# A nanobody against bacterial phosphoglycerate mutase, mutation by mutation

The target is a bacterial phosphoglycerate mutase, an enzyme of glycolysis that interconverts 3-phosphoglycerate and 2-phosphoglycerate. The binder is a nanobody of 123 residues, numbered sequentially along the chain. Structures and binding outcomes alike are computed predictions, and no measurement has confirmed them.

Target sequence: MKIGLVRHFKVKKDNPGMALLSQKEVMQWFAEYDEADIKTGEVDLGGIAWTRCYASDLPRAVKTAETIYDGENIRTAALREIPIYPVFRGEAKMPFWCWAFILRVAWLLNHPSQLEGKKAVQARISTLLDDILLKGGEDVLIVGHAAFMLFMRKELVNRGFRGPALRTIANGRLYVFEKAEGSEIGL

Starting nanobody sequence: QVQLQESGGGLVQAGGSLRLSCAASGQTSSIKIMGWFRQAPGKEREFVALIIWSSGSAYYADSVQGRFTISRDNAETTVYLQMNSLKPEDTAVYYCAASEGPLSDPSPEIIYWGQGTQVTVSS

## The site and the starting template

The modelled site is largely greasy. Its center is a target helix carrying Trp97, Cys98, Phe101, Ile102, Arg104 and Val105, with Leu108 and Leu109 further along. Met94 and Pro95 lie just before it, and Pro112 just after. Arg7 and Arg104 add positive charge.

The nanobody meets this surface with three loops and part of its framework. In CDR1, Ile33 packs against the target's Trp97 and Phe101. In CDR2, Leu50 and Ile52 reach Cys98, and Tyr59 covers Met94, Pro95 and Cys98. In CDR3, Asp105 forms a salt bridge with the target's Arg7, while Ile111 sits against Phe101, Val105 and Leu108. Framework residues Phe37, Glu44, Arg45, Phe47 and Trp113 complete the contact.

Each candidate below is compared with the template, meaning the best design so far.

## Isoleucine 33 to tryptophan, tyrosine 112 to glutamine

The first candidate changes isoleucine 33 to tryptophan in CDR1 and tyrosine 112 to glutamine near the end of CDR3. Together the mutations are predicted to impair binding severely, and the template stays as it is. Ile33 packs on the target's Trp97 and Phe101, whereas Tyr112 has no steady contact with the target. The model finds no reliable placement for the mutant. Tryptophan's extra bulk may be too much for the space Ile33 fills, but the pair leaves the two effects unseparated.

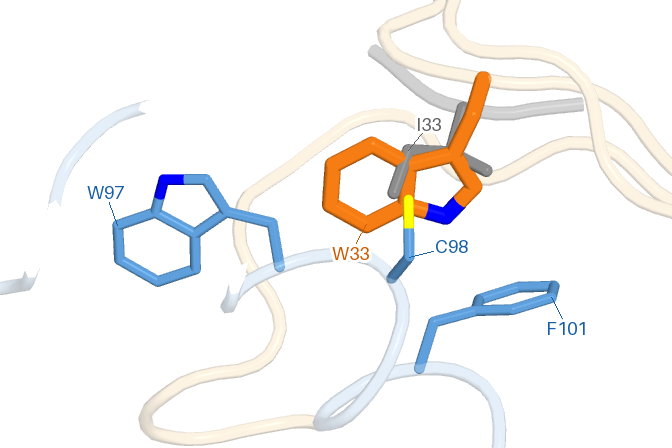
Isoleucine 33 to tryptophan near the target's Trp97, Cys98 and Phe101, with the old side chain in gray, the new one in orange and the target's residues in blue. These views use one predicted model apiece and draw its polar contacts as dashes; the text goes by what most predictions agree on, which may be fewer bonds.

## Leucine 50 to asparagine

This candidate changes leucine 50, in CDR2, to asparagine. The mutation is predicted to improve binding, and it becomes part of the template. Leu50 packs on the target's Cys98 and Ile102; Asn50 keeps Cys98 and exchanges Ile102 for Phe101. Elsewhere, the binder's Ala97 now packs on Phe101, and the backbone of Asp105 hydrogen-bonds to the target's Arg104. A polar side chain may suit this spot better than a greasy one, though the contacts listed for Asn50 are packing only and explain the gain poorly.

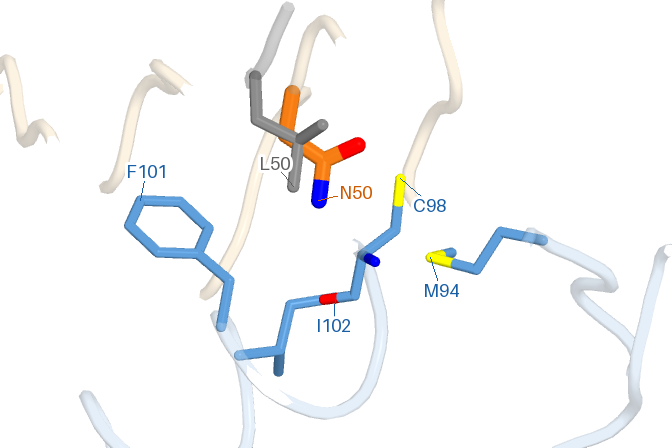
Leucine 50 to asparagine, shown with the target's Met94, Cys98, Phe101 and Ile102.

## Proline 108 to tryptophan

Here proline 108, in CDR3, becomes tryptophan. Predicted binding is essentially unchanged, so the template is kept. Pro108 touches the target's Trp107 and Ala147, and the larger Trp108 adds Leu108 and Phe151 on the target. The binder's Asp62 also gains a contact with Gly90. Meanwhile Asp105 moves out of its unfavorable closeness to the target's Glu81, but its backbone loses the hydrogen bond to Arg104. The added aromatic surface is perhaps offset by that lost bond.

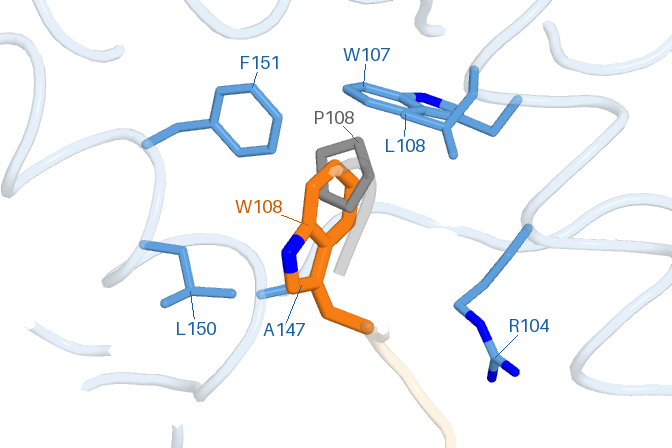
Proline 108 to tryptophan, with the old binder laid onto the new pose, near the target's Arg104, Trp107, Leu108, Ala147, Leu150 and Phe151.

## Asparagine 50 to leucine, proline 106 to threonine

This candidate returns asparagine 50 to leucine and changes proline 106, in CDR3, to threonine. The pair is predicted to impair binding, and the template does not change. Leu50 goes back to packing on the target's Cys98 and Ile102. Position 106 trades Ile84 for Phe30. The binder's Ile52 swaps Met18 for Trp97, Ala97 loses its contact with Phe101, and Asp105 is no longer crowded by Glu81. The result agrees with the earlier preference for asparagine over leucine at position 50, but threonine 106 may share the blame.

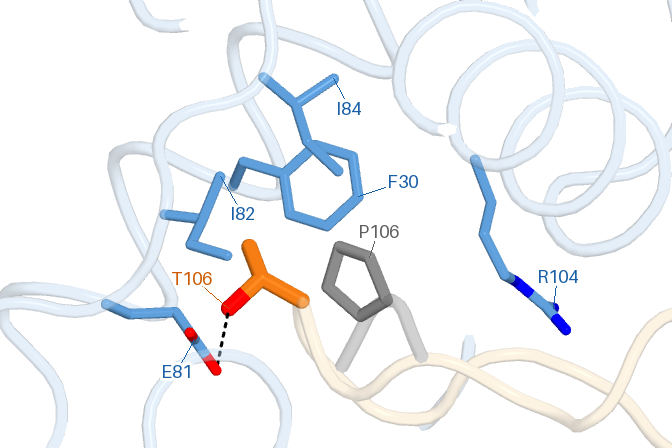
Proline 106 to threonine, shown with the target's Phe30, Glu81, Ile82, Ile84 and Arg104.

## Leucine 103 to phenylalanine

Leucine 103, in CDR3, becomes phenylalanine. The mutation is predicted to leave binding about where it was, and the template stands. Leu103 packs on the target's Trp97 and Ala100; Phe103 keeps both and adds Phe101. The binder's Pro108 also picks up Leu150. Since both side chains are hydrophobic, leucine may already supply most of what this greasy patch can use.

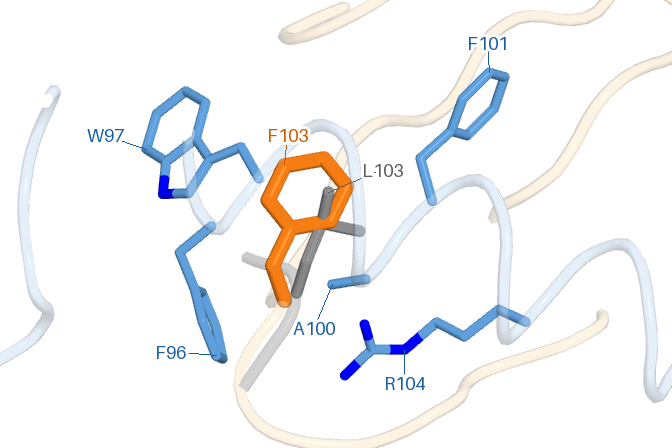
Leucine 103 to phenylalanine among the target's Phe96, Trp97, Ala100, Phe101 and Arg104.

## Serine 55 to methionine, tyrosine 59 to valine

Two CDR2 mutations come together: serine 55 to methionine and tyrosine 59 to valine. They are predicted to impair binding severely, and the template is retained. Ser55 only grazes the target's Met18, while Tyr59 packs broadly on Leu20, Met94, Pro95 and Cys98. The mutant has no trustworthy pose. Valine is smaller and lacks an aromatic ring, so it probably covers this patch less well, although methionine 55 cannot be cleared.

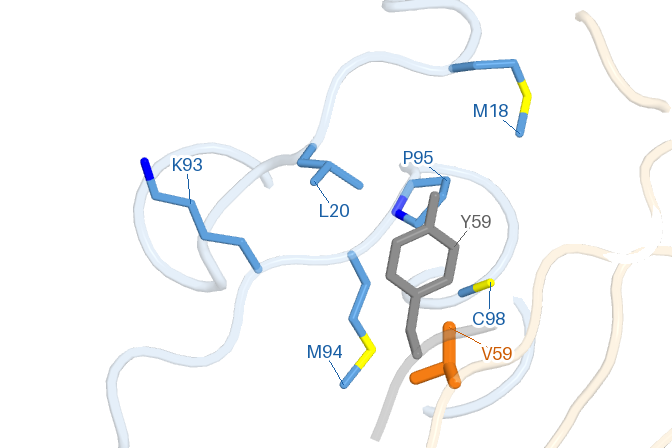
Tyrosine 59 to valine, shown with the target's Met18, Leu20, Lys93, Met94, Pro95 and Cys98.

## Alanine 98 to proline

Alanine 98, at the start of CDR3, becomes proline. This single mutation is predicted to impair binding severely, leaving the template in place. Ala98 makes only a marginal contact with the target's Phe101, and the model cannot settle on a pose for the mutant. So small a contact does not explain so large a loss. Proline's rigid ring may instead disturb the loop itself, but that is conjecture.

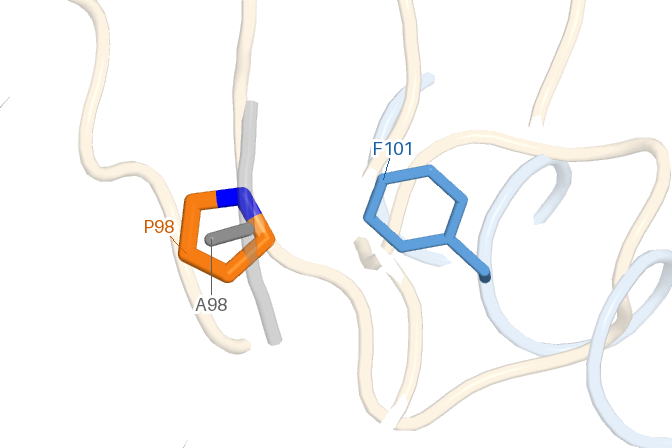
Alanine 98 to proline, with the variant laid onto the earlier design's pose, near the target's Phe101.

## Serine 104 to leucine

Serine 104, in CDR3, becomes leucine. Predicted binding barely moves, and the template carries on unchanged. Ser104 lightly touches the target's Arg7 and Phe96, whereas Leu104 packs properly on Phe96. At the same time, the backbone of the neighboring Asp105 loses its hydrogen bond to Arg104. A hydrophobic gain may be roughly cancelled by a polar loss.

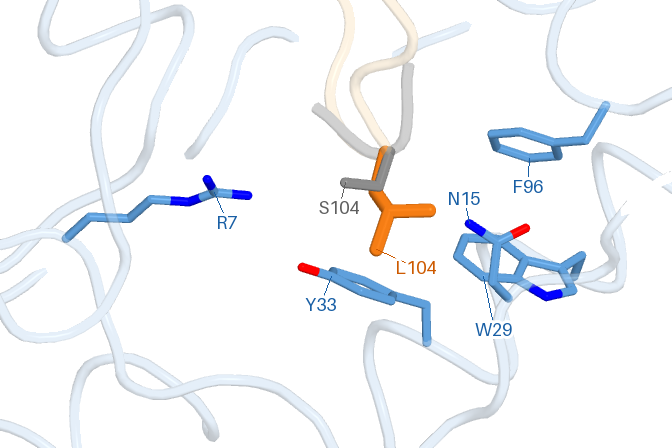
Serine 104 to leucine, shown with the target's Arg7, Asn15, Trp29, Tyr33 and Phe96.

## Tyrosine 59 to aspartate, proline 108 to leucine

This candidate combines tyrosine 59 to aspartate in CDR2 with proline 108 to leucine in CDR3. The pair is predicted to impair binding severely, so neither mutation is kept. In the template, Tyr59 packs on the target's Leu20, Met94, Pro95 and Cys98, and Pro108 on Trp107 and Ala147. No dependable pose emerges for the mutant. Aspartate puts a negative charge where an aromatic ring met a mostly hydrophobic patch, which is a likely source of trouble; the part played by leucine 108 stays open.

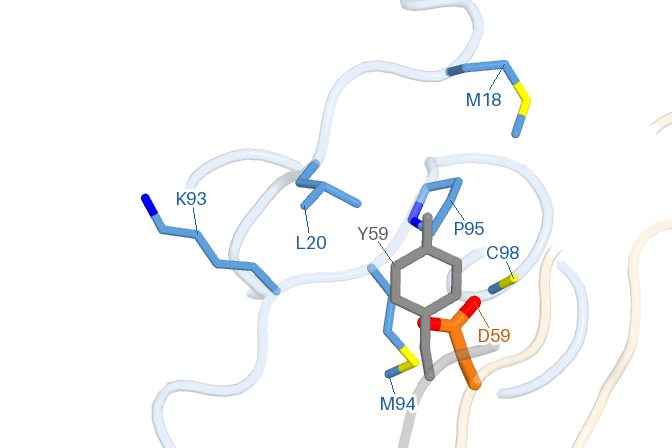
Tyrosine 59 to aspartate, near the target's Met18, Leu20, Lys93, Met94, Pro95 and Cys98.

## Isoleucine 33 to tryptophan

Isoleucine 33 to tryptophan returns, this time alone. It is predicted to impair binding severely, and the template holds. Ile33 again loses its place against the target's Trp97 and Phe101, with no convincing pose to replace it. This isolates what the first candidate could not: tryptophan at position 33 is enough to produce a large predicted loss without any change at 112. Its size remains the simplest explanation.

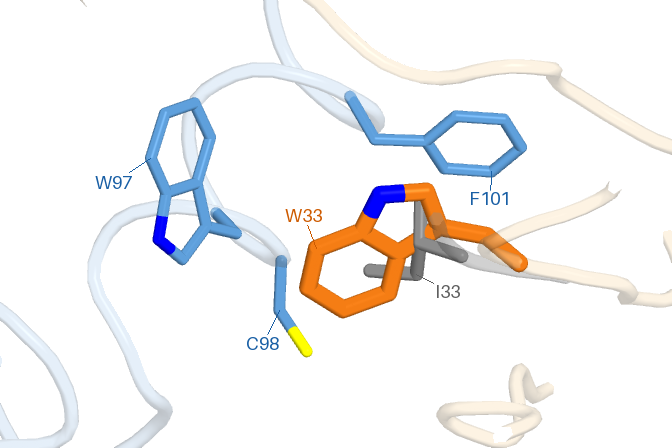
Isoleucine 33 to tryptophan as a single mutation, near the target's Trp97, Cys98 and Phe101.

## Tyrosine 59 to proline, isoleucine 111 to threonine

Tyrosine 59 becomes proline in CDR2, and isoleucine 111 becomes threonine in CDR3. Together they are predicted to impair binding severely, and the template is unaltered. Both positions are well used: Tyr59 packs on the target's Leu20, Met94, Pro95 and Cys98, and Ile111 on Phe101, Arg104, Val105 and Leu108. The mutant cannot be placed with confidence. Proline removes the aromatic ring and threonine is more polar than isoleucine, so either could weaken the hydrophobic contact.

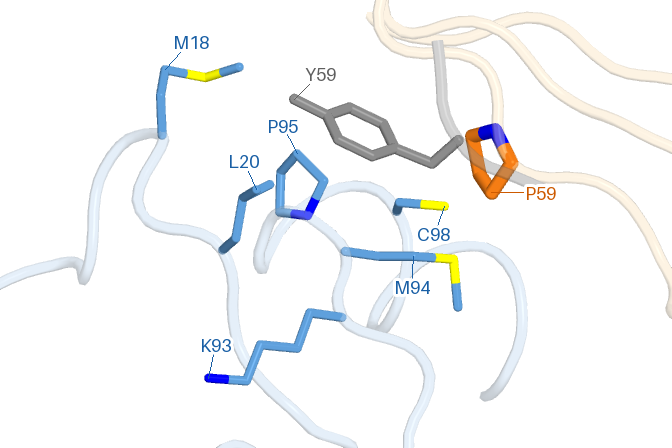
Tyrosine 59 to proline, shown with the target's Met18, Leu20, Lys93, Met94, Pro95 and Cys98.

## Asparagine 50 to glutamine, proline 106 to phenylalanine

Asparagine 50 becomes glutamine, and proline 106 becomes phenylalanine. The pair is predicted to bind about as well as the template, which is therefore kept. The side chain of Gln50 hydrogen-bonds to the backbone of the target's Cys98 and still packs on that residue, but loses Phe101. Phe106 leaves Ile84 for the aromatic Phe30 and Phe96. Pro108 gains Leu150, while Ile52 loses Met18 and Pro95, and Ala97 loses Phe101. These gains and losses may balance, and the separate effects remain hidden.

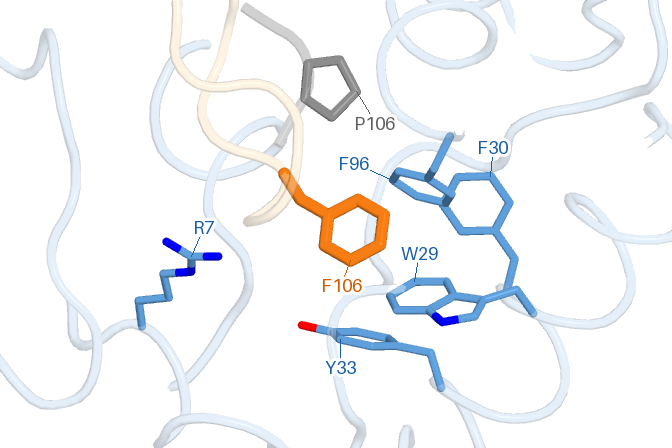
Proline 106 to phenylalanine, with the old binder laid onto the new pose, near the target's Arg7, Trp29, Phe30, Tyr33 and Phe96.

## Glycine 35 to valine, glutamate 109 to tryptophan

Glycine 35, at the end of CDR1, becomes valine, and glutamate 109, in CDR3, becomes tryptophan. The combination is predicted to impair binding severely, and the template remains. Gly35 barely meets the target's Phe101, and Glu109 has no steady contact at all. Lost contacts therefore explain little, and the mutant has no credible pose. Both mutations add considerable bulk, which may be the problem, but the pair does not show where.

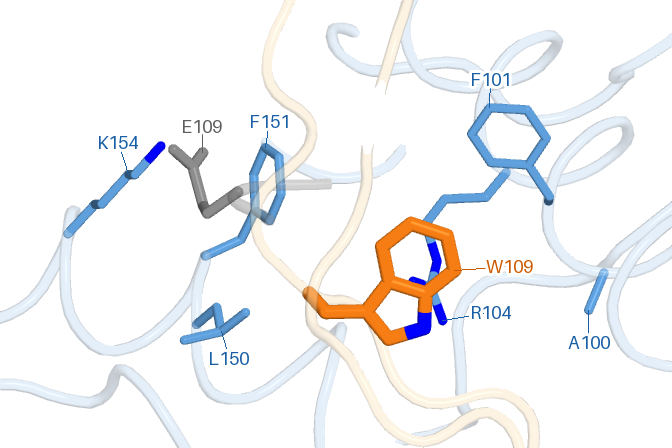
Glutamate 109 to tryptophan, with the variant laid onto the earlier design's pose, near the target's Ala100, Phe101, Arg104, Leu150, Phe151 and Lys154.

## Isoleucine 33 to lysine, serine 107 to arginine

Isoleucine 33 becomes lysine in CDR1, and serine 107 becomes arginine in CDR3. Binding is predicted to be severely impaired, and the template is not updated. Ile33 packs on the target's Trp97 and Phe101; Ser107 merely brushes Arg104 and Ala147. The mutant again lacks a reliable pose. Lysine brings a positive charge to a hydrophobic contact, a plausible cause of the loss, while arginine 107 cannot be judged from this pair.

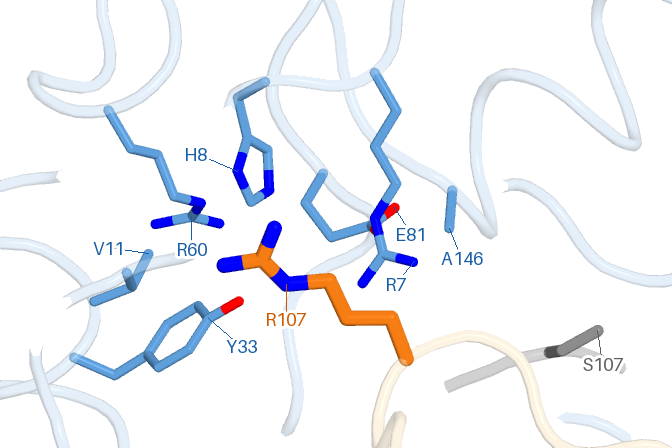
Serine 107 to arginine, with the variant laid onto the earlier design's pose, near the target's Arg7, His8, Val11, Tyr33, Arg60, Glu81 and Ala146.

## Glutamate 109 to leucine

Glutamate 109 becomes leucine. This single mutation is predicted to improve binding and joins the template. Where Glu109 had no steady partner, Leu109 packs on the target's Phe101 and Arg104. Ile52 also gains Trp97, and Pro106 gains Tyr33. Asp105 escapes its like-charge closeness to Glu81 but loses its backbone hydrogen bond to Arg104. The gain probably comes from replacing an idle charge with a hydrophobic side chain that the surface can use.

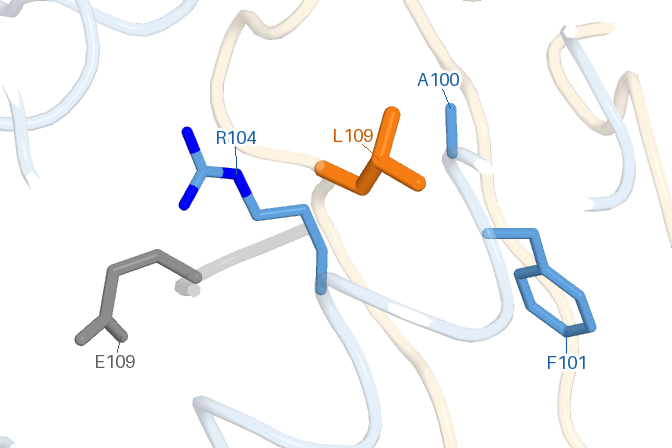
Glutamate 109 to leucine, with the old binder laid onto the new pose, near the target's Ala100, Phe101 and Arg104.

## Serine 99 to leucine, proline 108 to isoleucine

Two CDR3 mutations arrive together: serine 99 to leucine and proline 108 to isoleucine. The pair is predicted to improve binding, and both enter the template. Leu99 packs on the target's Phe101, as Ser99 did. Position 108 keeps Ala146 but exchanges Ala147 and Leu150 for Thr168 and Ile169. Pro106 gains Trp97 and Leu109 gains Ala100, while Asn50 loses Phe101, Ile52 loses Trp97 and Asp62 loses Ala92. Larger hydrophobic side chains may fill the contact better, but credit cannot be divided between the two.

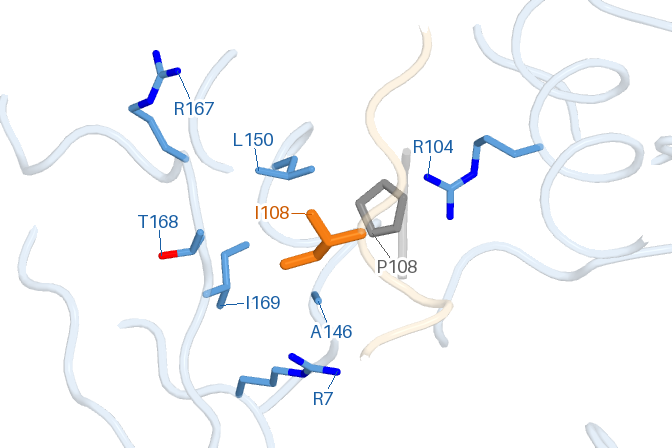
Proline 108 to isoleucine, shown with the target's Arg7, Arg104, Ala146, Leu150, Arg167, Thr168 and Ile169.

## Isoleucine 33 to valine, serine 107 to proline

Isoleucine 33 becomes valine, and serine 107 becomes proline. The pair is predicted to impair binding severely, and the template is preserved. Val33 keeps the target's Trp97 and Phe101 but gives up Cys98. At 107, the backbone hydrogen bond to Arg104 disappears, leaving a faint touch on Arg7. Leu103 loses Trp97, Pro106 loses Phe30 and Ile108 loses Thr168, against new contacts from Asn50 to Phe101 and Ile111 to Leu108. Valine's smaller size and the lost polar bond may both matter; the pair cannot rank them.

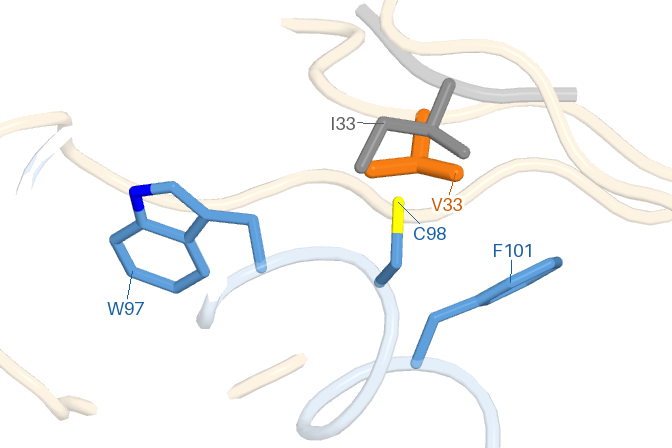
Isoleucine 33 to valine, near the target's Trp97, Cys98 and Phe101.

## Serine 107 to arginine, isoleucine 108 to leucine

Serine 107 becomes arginine, and isoleucine 108 becomes leucine. Together they are predicted to improve binding, and the template takes both. Arg107 keeps the backbone hydrogen bond to the target's Arg104, while its side chain hydrogen-bonds to the backbone of Ile82 and packs on Glu81, Ile82, Ile84 and Ala147. Leu108 trades Thr168 and Ile169 for Ala147 and Leu150, keeping Ala146. Asn50 regains Phe101, and the backbone of Leu109 now hydrogen-bonds to Arg104, although Asp105 again sits near the like-charged Glu81. Arginine's positive charge near Glu81 may help, but leucine 108 could contribute too.

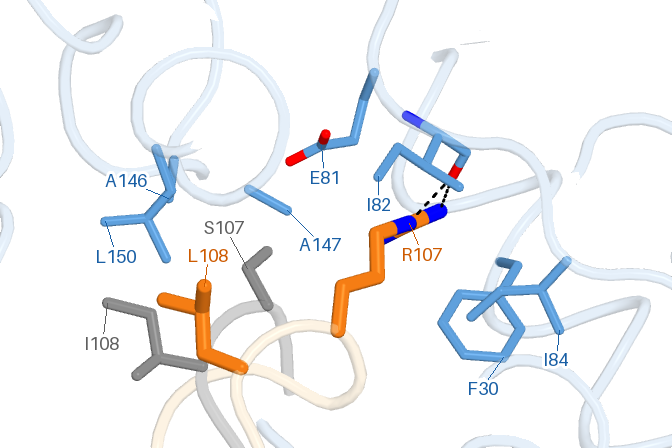
Serine 107 to arginine and isoleucine 108 to leucine, shown with the target's Phe30, Glu81, Ile82, Ile84, Ala146, Ala147 and Leu150.

## The final design

This last template is the best design overall, and its predicted binding is far better than that of the starting nanobody. It differs from the start at five positions: Asn50, Leu99, Arg107, Leu108 and Leu109.

Final nanobody sequence: QVQLQESGGGLVQAGGSLRLSCAASGQTSSIKIMGWFRQAPGKEREFVANIIWSSGSAYYADSVQGRFTISRDNAETTVYLQMNSLKPEDTAVYYCAALEGPLSDPRLLIIYWGQGTQVTVSS

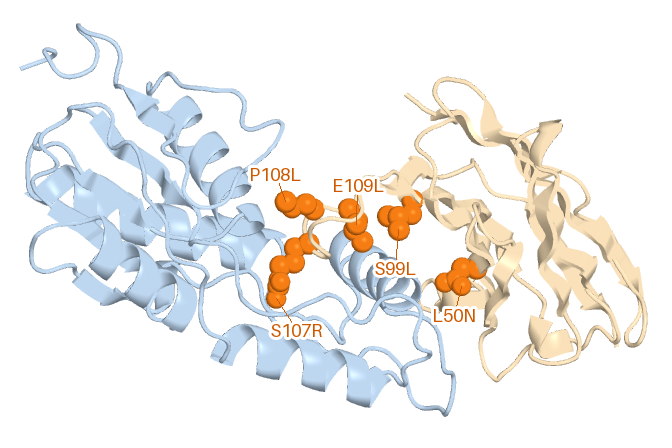
The whole final complex, with the target in pale blue, the binder in pale orange and the side chains that differ from the start as orange spheres.

## What this target wants from a binder

The predictions favor a hydrophobic binder surface against the target helix around Trp97, Cys98 and Phe101, with polar groups at selected points. Position 33 calls for a medium-sized aliphatic side chain, and isoleucine is the best seen. Tryptophan fails there on its own; lysine and valine fail too, though only alongside other mutations. Position 59 favors tyrosine over the patch formed by Leu20, Met94, Pro95 and Cys98. Valine, aspartate and proline all accompany large predicted losses, but never as single mutations. Isoleucine 111 also looks worth keeping, on the weaker evidence of one paired candidate.

At position 50, a polar side chain beside Cys98 is favored. Asparagine outperforms leucine in a direct comparison, and glutamine is tolerated in a pair that leaves predicted binding unchanged.

CDR3 offers the most room for improvement. Leucine at 109 is the clearest lesson, because it improves predicted binding alone by giving an idle position a hydrophobic contact. At 108, isoleucine and leucine each appear in improved pairs, yet leucine also appears in a failed one and tryptophan alone changes nothing, so context matters. Leucine at 99 and arginine at 107 are promising but not proven individually; arginine 107 succeeds beside leucine 108 and fails beside lysine 33. Asp105, never mutated here, keeps its salt bridge with Arg7 in the final model and is sensibly left alone.

Positions 103 and 104 accept larger hydrophobic side chains without clear benefit, so extra contact is not automatically extra predicted affinity. The main things to avoid are proline at 98, tryptophan at 33, and charge or lost aromatic surface where Tyr59 sits. Bulk at glycine 35 also warrants caution, though its only test came with a second mutation.